# Recognizing an exposed strand on bis(5'-nucleosyl)-tetraphosphatase

An exposed β-strand offers a binder backbone hydrogen bonds, but water satisfies those groups too. To compete, the binder must bring its own backbone close while fitting its side chains among the aromatic, aliphatic and charged groups nearby. Bis(5'-nucleosyl)-tetraphosphatase [asymmetrical] posed this problem to a 119-residue nanobody. All structures and binding effects described here were computed, not measured.

Target sequence: METSAGVVLVNFGSVLLLQHPGGGHWDFPKGHIEEGESYEESALRELSEESGISDARIIDGFRERTEYTYTRKGRERNKQVFWFIAQTEVMSVTLSHEHEQYAWLEWDAADERLTHEGPRRVLRAAQTWLNEHNLS

Starting nanobody: EVQLVESGGGVVQPGGSLRLSCAASGFTIGDHAMSWVRQAPGKGPEWVSSITAKKGFKMYADSVKGRFTISRDNSKNTLYLQMNSLRPEDTALYYCAKDSIRASVFPRSSQGTLVTVSS

Co-folded model of the target and the binder:
């Protein structure tokens, strides 16, 4: 089981999405966990590597999980992603070479932009959680 | 069908003013973030200003702060950009964009309106 961690990164009612190369899919920042890191630490490290944003903080109390199967080099692989909410005051993005575009989008626009259903479910769960905790 | 139609561009002398309009159809403009973007000949798109959904918080690029004002009239489903103290470097094709507050790229689905600042 391949494991990654990622963030729904929030600033002022908007979230950060990144586009994979070659006109690829839109998704939240995420990447593989590393030995010796908590899932939260991995999520924040991957955010920084992919977007240049290092001044983000995890909000306690939200955690979601997605799982899916994909094919790579002719082999089927199972992947899970653990999702957290993070807040930042920084909207400036410096993309890594692994992403083609970025966008800060409000919730409905992010739902339309996200390519896959798993991340859309995470977006909705995060929005609901933030509203229920008066943090939206 | 979402449509955006820009108008109000023209030729103006330095120091002059123009008001651009962006008429929206197919969606309620006040429910979405809206942006003004400009593109000078031979250059890439440049973000100018945004207004957030509902509460209408306004943001501006440093190059236009204090000179440009973004606004909207929800009853007319129209976005505006008031441009004062215009400079030759403001010369560009201006267009509006739905949803993105800040982004690396703003897809253009409209013709835009041309602003030329020259004597």
């Amino acid at each position: 089981m391949e494991t990654s961690a990622g963030v729904v990164l929030v600033n002022f009612g908007s979230v950060l999405l990144l586009q994979h190369p070659g006109g690829g899919h839109w998704d939240f920042p995420k990447g593989h966990i590393e030995e010796g890191e908590s899932y939260e630490e991995s999520a924040l490290r991957e955010l920084s590597e992919e977007s240049g944003i290092s001044d983000a903080r995890i909000i306690d109390g939200f955690r979601e999980r997605t799982e899916y199967t994909y094919t790579r080099k002719g082999r089927e692989r199972n992947k899970q992603v653990f999702w957290f909410i993070a807040q930042t005051e920084v909207m400036s993005v410096t993309l890594s070479h692994e992403h083609e575009q970025y966008a800060w989008l409000e919730w409905d626009a992010a739902d339309e932009r996200l390519t896959h259903e798993g991340p859309r479910r995470v977006l909705r769960a995060a929005q609901t959680w933030l509203n229920e905790h008066n943090l939206s | 069908e979402v449509q955006l139609v820009e108008s109000g561009g023209g030729v103006v002398q330095p120091g002059g003013s123009l008001r651009l309009s962006c008429a929206a159809s197919g969606f309620t403009i006040g429910d979405h973030a809206m942006s003004w973007v400009r593109q000078a000949p031979g250059k890439g798109p440049e973000w100018v200003s945004s207004i957030t959904a509902k509460k209408g918080f306004k943001m501006y690029a440093d190059s236009v702060k204090g000179r440009f004002t973004i606004s909207r009239d929800n009853s007319k489903n129209t976005l505006y950009l008031q441009m004062n103290s215009l400079r030759p470097e403001d010369t560009a094709l201006y267009y509006c964009a739905k949803d993105s507050i800040r982004a690396s790229v703003f897809p253009r689905s409209s013709q835009g309106t041309l602003v030329t600042v020259s004597s």

Numbering runs sequentially along each chain and follows no antibody scheme. In the starting model, binder I101 and R102 paired backbones with target W104, and binder S104 did so with target Y102. Alongside, binder A103 lay against target A103, and binder V105 against target Q101. Binder A33 and A53 made backbone hydrogen bonds to target E106, binder F57 met target F12, and binder D99 rested on target A109, near E112.

Each design was compared with the parent sequence, meaning the best design up to that point.

## 1. I101N

When I101N was made in the binder, predicted binding fell steeply. The isoleucine had lain against target E106 while its backbone paired with target W104, and the variant could not be placed reliably. Asparagine has the same backbone groups, so the pairing probably needed support from a nonpolar side chain.

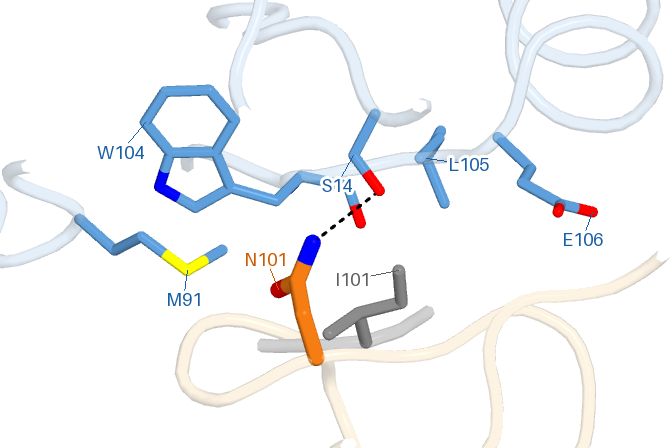
I101N near target S14, M91, W104, L105 and E106, with the old side chain gray, the new one orange and target residues blue. These views use one predicted model apiece and draw its polar contacts as dashes; the description keeps to bonds found in a majority of the models.

## 2. S104V

Incorporating S104V greatly reduced predicted affinity. Serine had nestled against target Y102, adding a side-chain hydrogen bond to their backbone pairing. Valine gave no dependable model of the complex, which could reflect either the missing hydroxyl or the added branch.

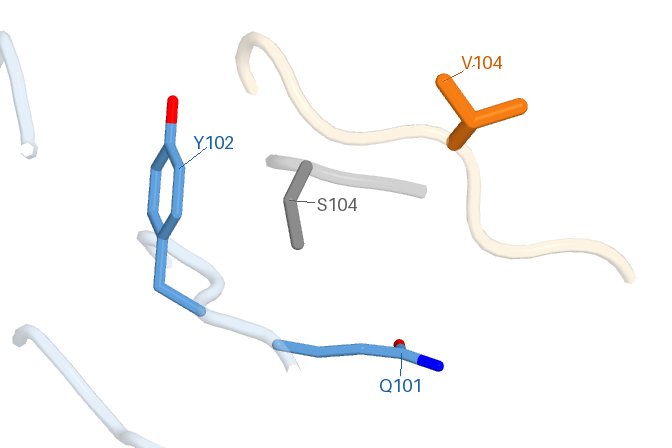
S104V laid onto the parent's pose, beside target Q101 and Y102.

## 3. A103V

Relative to the parent sequence, A103V weakened modelled binding. Valine still touched target A103, and contacts appeared between binder M59 and target M91 and between binder I101 and target S14. These gains do not explain the loss, although extra bulk between closely paired strands may have carried a cost.

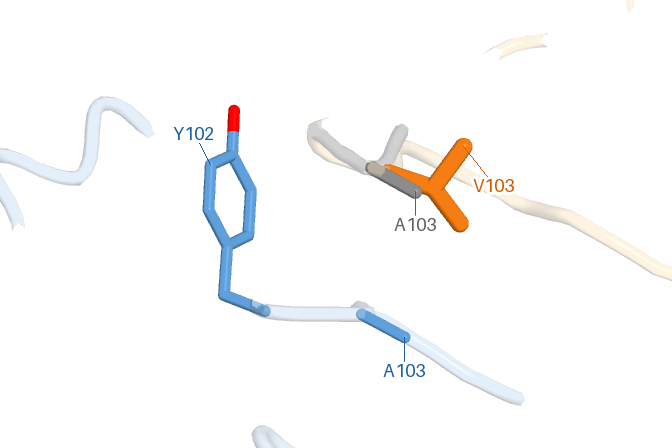
A103V beside target Y102 and A103.

## 4. T52S

With T52S in the binder, predicted binding stayed about level. Threonine had only grazed target F12 and E106, and serine grazed E106 alone. The deleted methyl group apparently contributed little, and the edit was not kept.

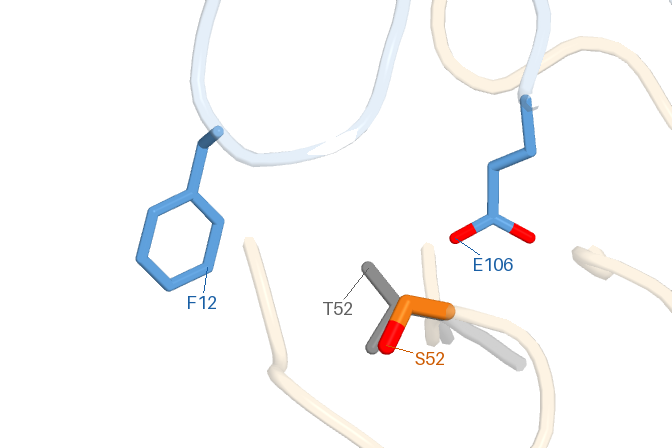
T52S near target F12 and E106.

## 5. D99Y

Introducing D99Y sharply lowered computed affinity. Aspartate had rested on A109 of the target helix, close to the like charge of E112. Removing that repulsion might have seemed helpful, yet the tyrosine variant found no convincing binding mode. Either the ring fitted poorly or the acid served some other purpose.

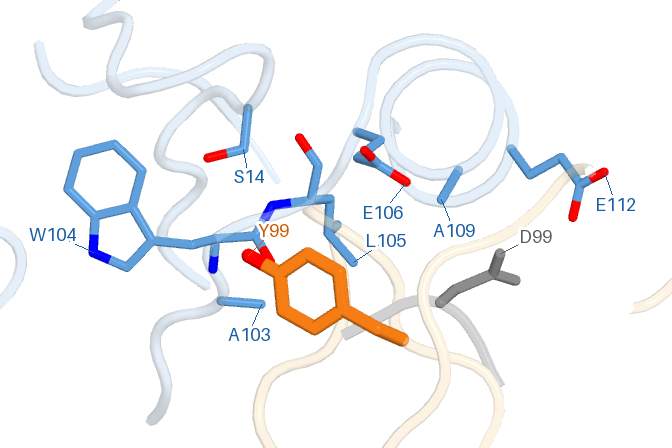
D99Y laid onto the parent's pose, with target residues including W104, E106, A109 and E112.

## 6. S100L

The predicted effect of S100L was to improve binding. Leucine, like serine, only brushed target A103, W104, L105 and R113, but neighbouring binder I101 now packed against target W104. The benefit may therefore have been indirect, arising from how the loop sat. This design became the parent sequence.

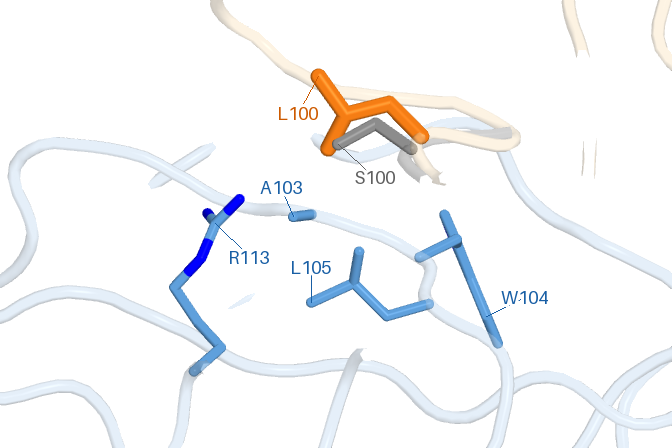
S100L near target A103, W104, L105 and R113.

## 7. D99M

When D99M was made in the new parent, predicted binding dropped heavily. Aspartate had lain against target A109, whereas the methionine variant had no trustworthy placement. A flexible nonpolar chain thus failed as well, suggesting that tyrosine's rigid ring had not been the whole problem.

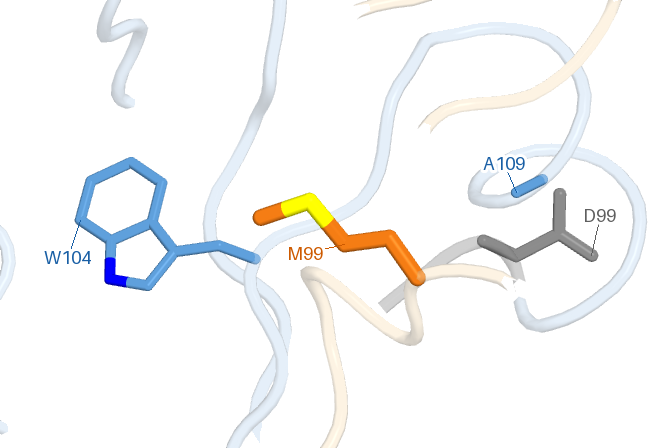
D99M laid onto the parent's pose, near target W104 and A109.

## 8. D99N

Incorporating D99N cut expected affinity severely. Asparagine kept the contact with target A109, but the nanobody shifted. Binder A53 lost its hydrogen bond to target E106, and binder I101 came away from target W104 and E106. Because the amide nearly matches aspartate in shape, the carboxylate itself probably helped to position the loop.

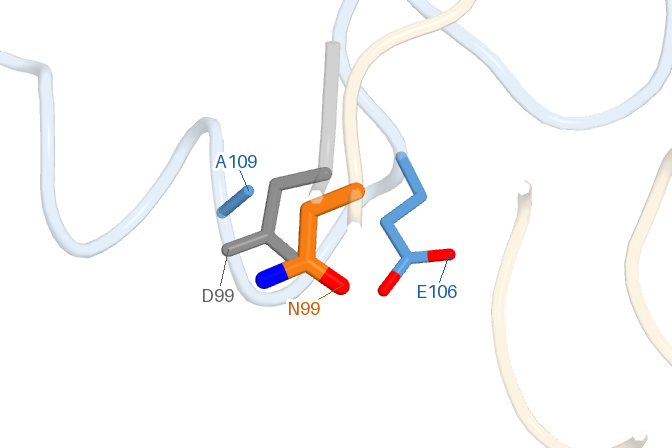
D99N beside target E106 and A109.

## 9. A53Y

Compared with the parent sequence, A53Y did essentially nothing to predicted binding. Tyrosine preserved the backbone hydrogen bond to target E106, leaned on that residue and added a hydrogen bond to target D108. The cost of stripping water from these acids may have offset the gains. Alanine was retained.

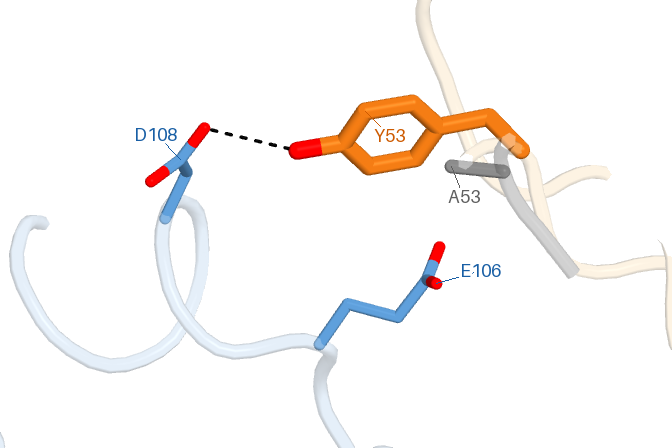
A53Y beside target E106 and D108.

## 10. S104Y

With S104Y in place, modelled binding fell far below that of the parent. Serine's close, hydrogen-bonded fit to target Y102 gave way to an uncertain complex. Tyrosine also carries a hydroxyl, but at the end of a large ring, presumably too distant to serve the same role.

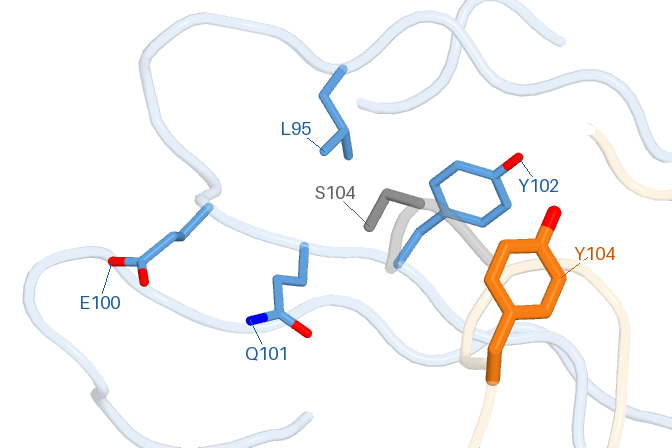
S104Y laid onto the parent's pose, near target L95, E100, Q101 and Y102.

## 11. S104V

Introducing S104V, this time alongside binder L100, again lowered predicted affinity greatly. No reliable arrangement replaced the one in which serine had bonded to target Y102. The leucine evidently could not compensate for a change at this end of the paired segment.

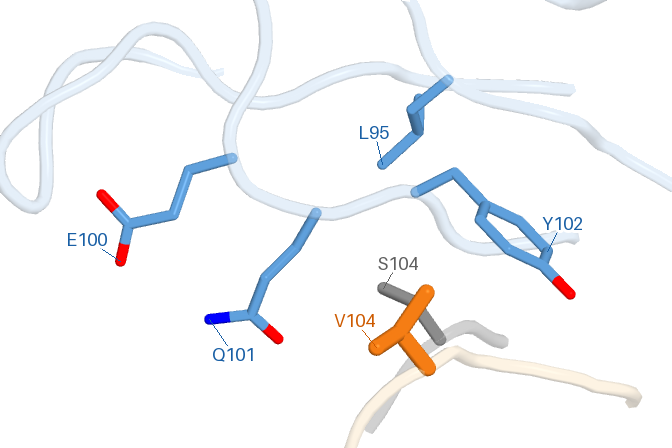
S104V near target L95, E100, Q101 and Y102.

## 12. A103W

The computed effect of A103W was a large loss of binding. The binder's alanine had sat directly against target A103, and with tryptophan the nanobody's position became doubtful. An indole in the space of a methyl group would plausibly hold the backbones too far apart to pair.

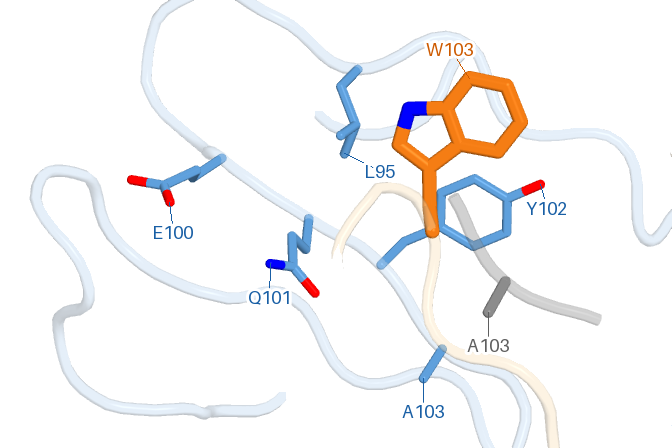
A103W laid onto the parent's pose, near target L95, E100, Q101, Y102 and A103.

## 13. S104T

When S104T was made, predicted binding declined steeply. Threonine retained serine's hydrogen bonds and packing with target Y102 and also touched target Q101, so the contacts do not account for the result. Taken with valine and tyrosine, it suggested that a hydroxyl was not enough and that small size mattered.

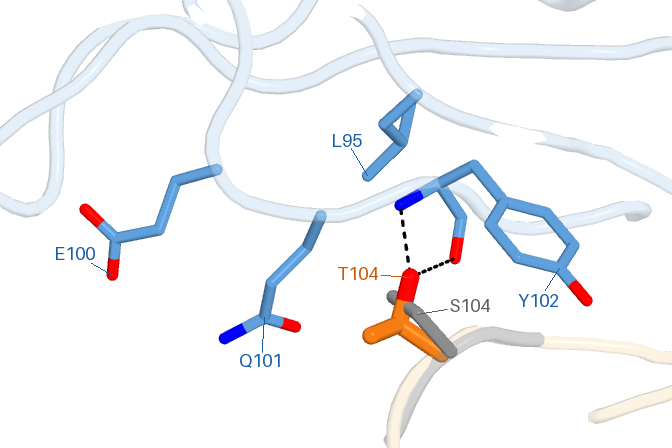
S104T near target L95, E100, Q101 and Y102.

## 14. A103I

Incorporating A103I greatly reduced modelled affinity. Where alanine had fitted against target A103, isoleucine left no well-defined complex. It is only a carbon larger than valine, yet the penalty was heavier, consistent with a tight limit on volume.

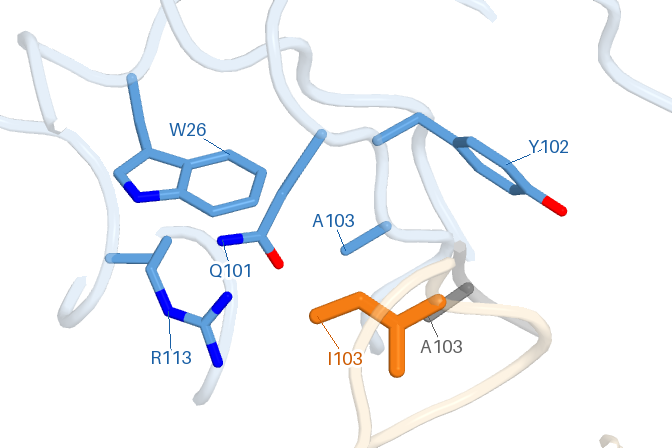
A103I among target W26, Q101, Y102, A103 and R113.

## 15. T52F

Relative to the parent sequence, T52F strengthened predicted binding. Threonine had scarcely reached target F12 and E106, whereas phenylalanine packed against both and against target S14. The ring probably buried surface that the shorter side chains had left open. Although binder D99 again lay near the like charge of target E112, this design became the parent sequence.

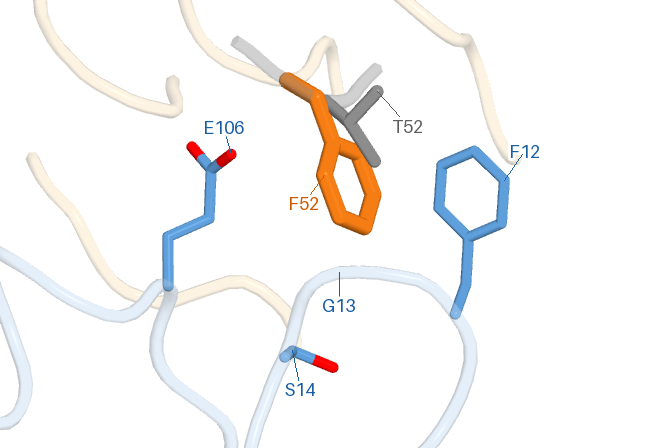
T52F beside target F12, G13, S14 and E106.

## 16. F52K

With F52K in the binder, expected binding went down. Lysine still touched target F12 and donated hydrogen bonds to the backbone of target N11 and F12, while binder A33 settled against target E106. However, the ring's packing on target S14 and E106 was gone. Polar bonds from a flexible, well-hydrated side chain seemed a poor exchange.

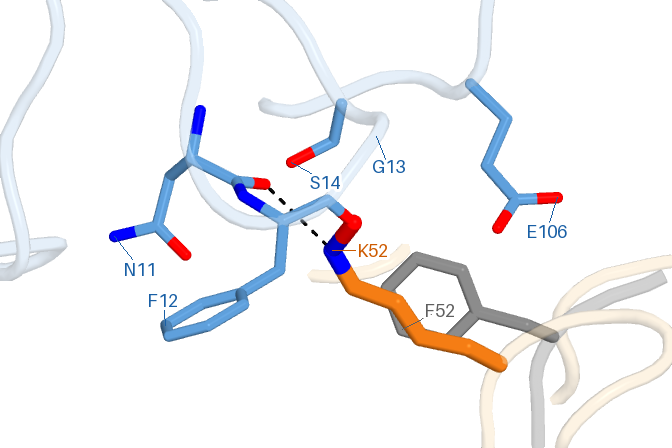
F52K beside target N11, F12, G13, S14 and E106.

## 17. A103K

Introducing A103K caused a large drop in predicted affinity. Alanine's compact contact with target A103 was replaced by no credible bound arrangement. Burying a charge may have added to the cost, but excess size was the feature shared by every replacement here.

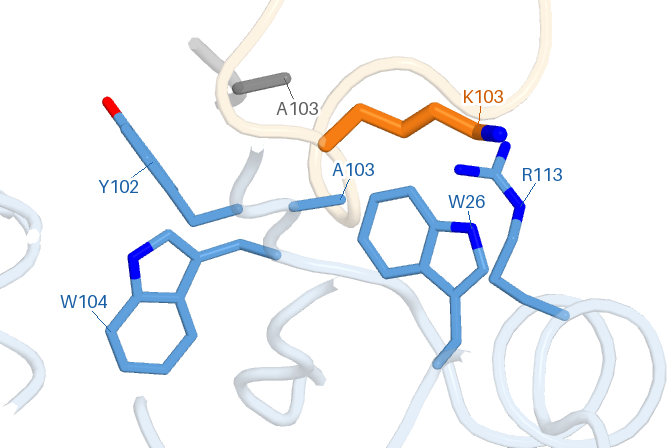
A103K laid onto the parent's pose, among target W26, Y102, A103, W104 and R113.

## 18. L100A

Against the parent sequence, L100A made essentially no difference to computed binding. Leucine had skimmed target A103, W104, L105 and R113, and alanine skimmed only W104 and L105. Leucine's earlier advantage may thus have owed more to replacing polar serine than to adding bulk. The parent sequence was kept.

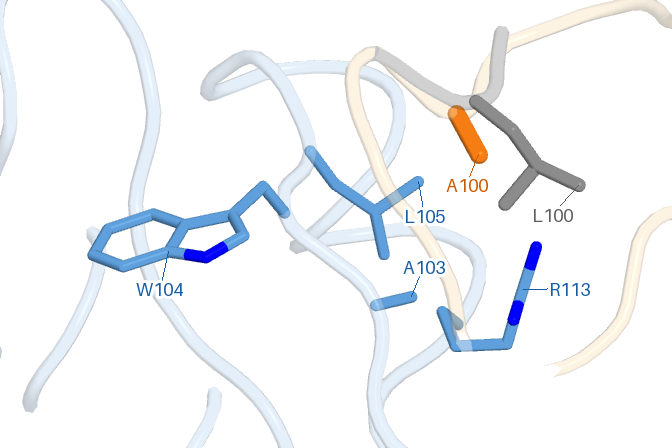
L100A near target A103, W104, L105 and R113.

## The resulting interface

The best design was S100L+T52F. It was predicted to bind far better than the start, and its interface was modelled with confidence.

Final sequence: EVQLVESGGGVVQPGGSLRLSCAASGFTIGDHAMSWVRQAPGKGPEWVSSIFAKKGFKMYADSVKGRFTISRDNSKNTLYLQMNSLRPEDTALYYCAKDLIRASVFPRSSQGTLVTVSS

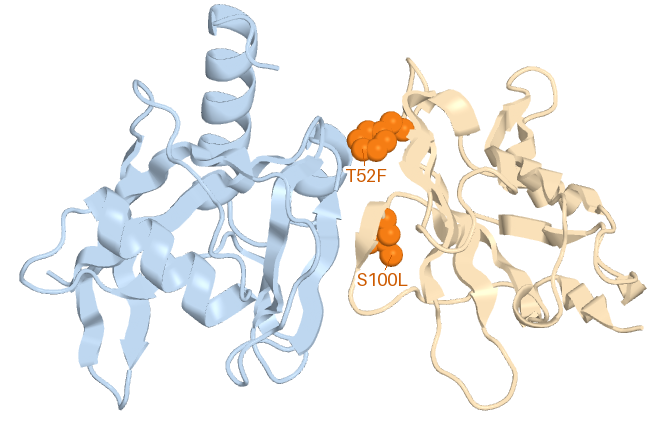
The final complex, with the target pale blue, the binder pale orange and the side chains changed by S100L+T52F as orange spheres.

The predictions favored a binder whose residues 101 to 104 paired closely with the target strand from Y102 to W104. This called for nonpolar isoleucine at binder position 101, small alanine at 103 and unbranched, hydrogen-bonding serine at 104. Aspartate was preferred at 99, despite the nearby target E112.

There was more freedom on the flanks. Binder position 52 did best with an aromatic ring against target F12, S14 and E106. Position 100 accepted leucine or alanine, and position 53 alanine or tyrosine, with the backbone bond to target E106 preserved. The changes to avoid, according to the predictions, were enlarging binder residue 103 or 104, putting a polar amide at 101, removing the acid at 99, and trading the ring at 52 for lysine.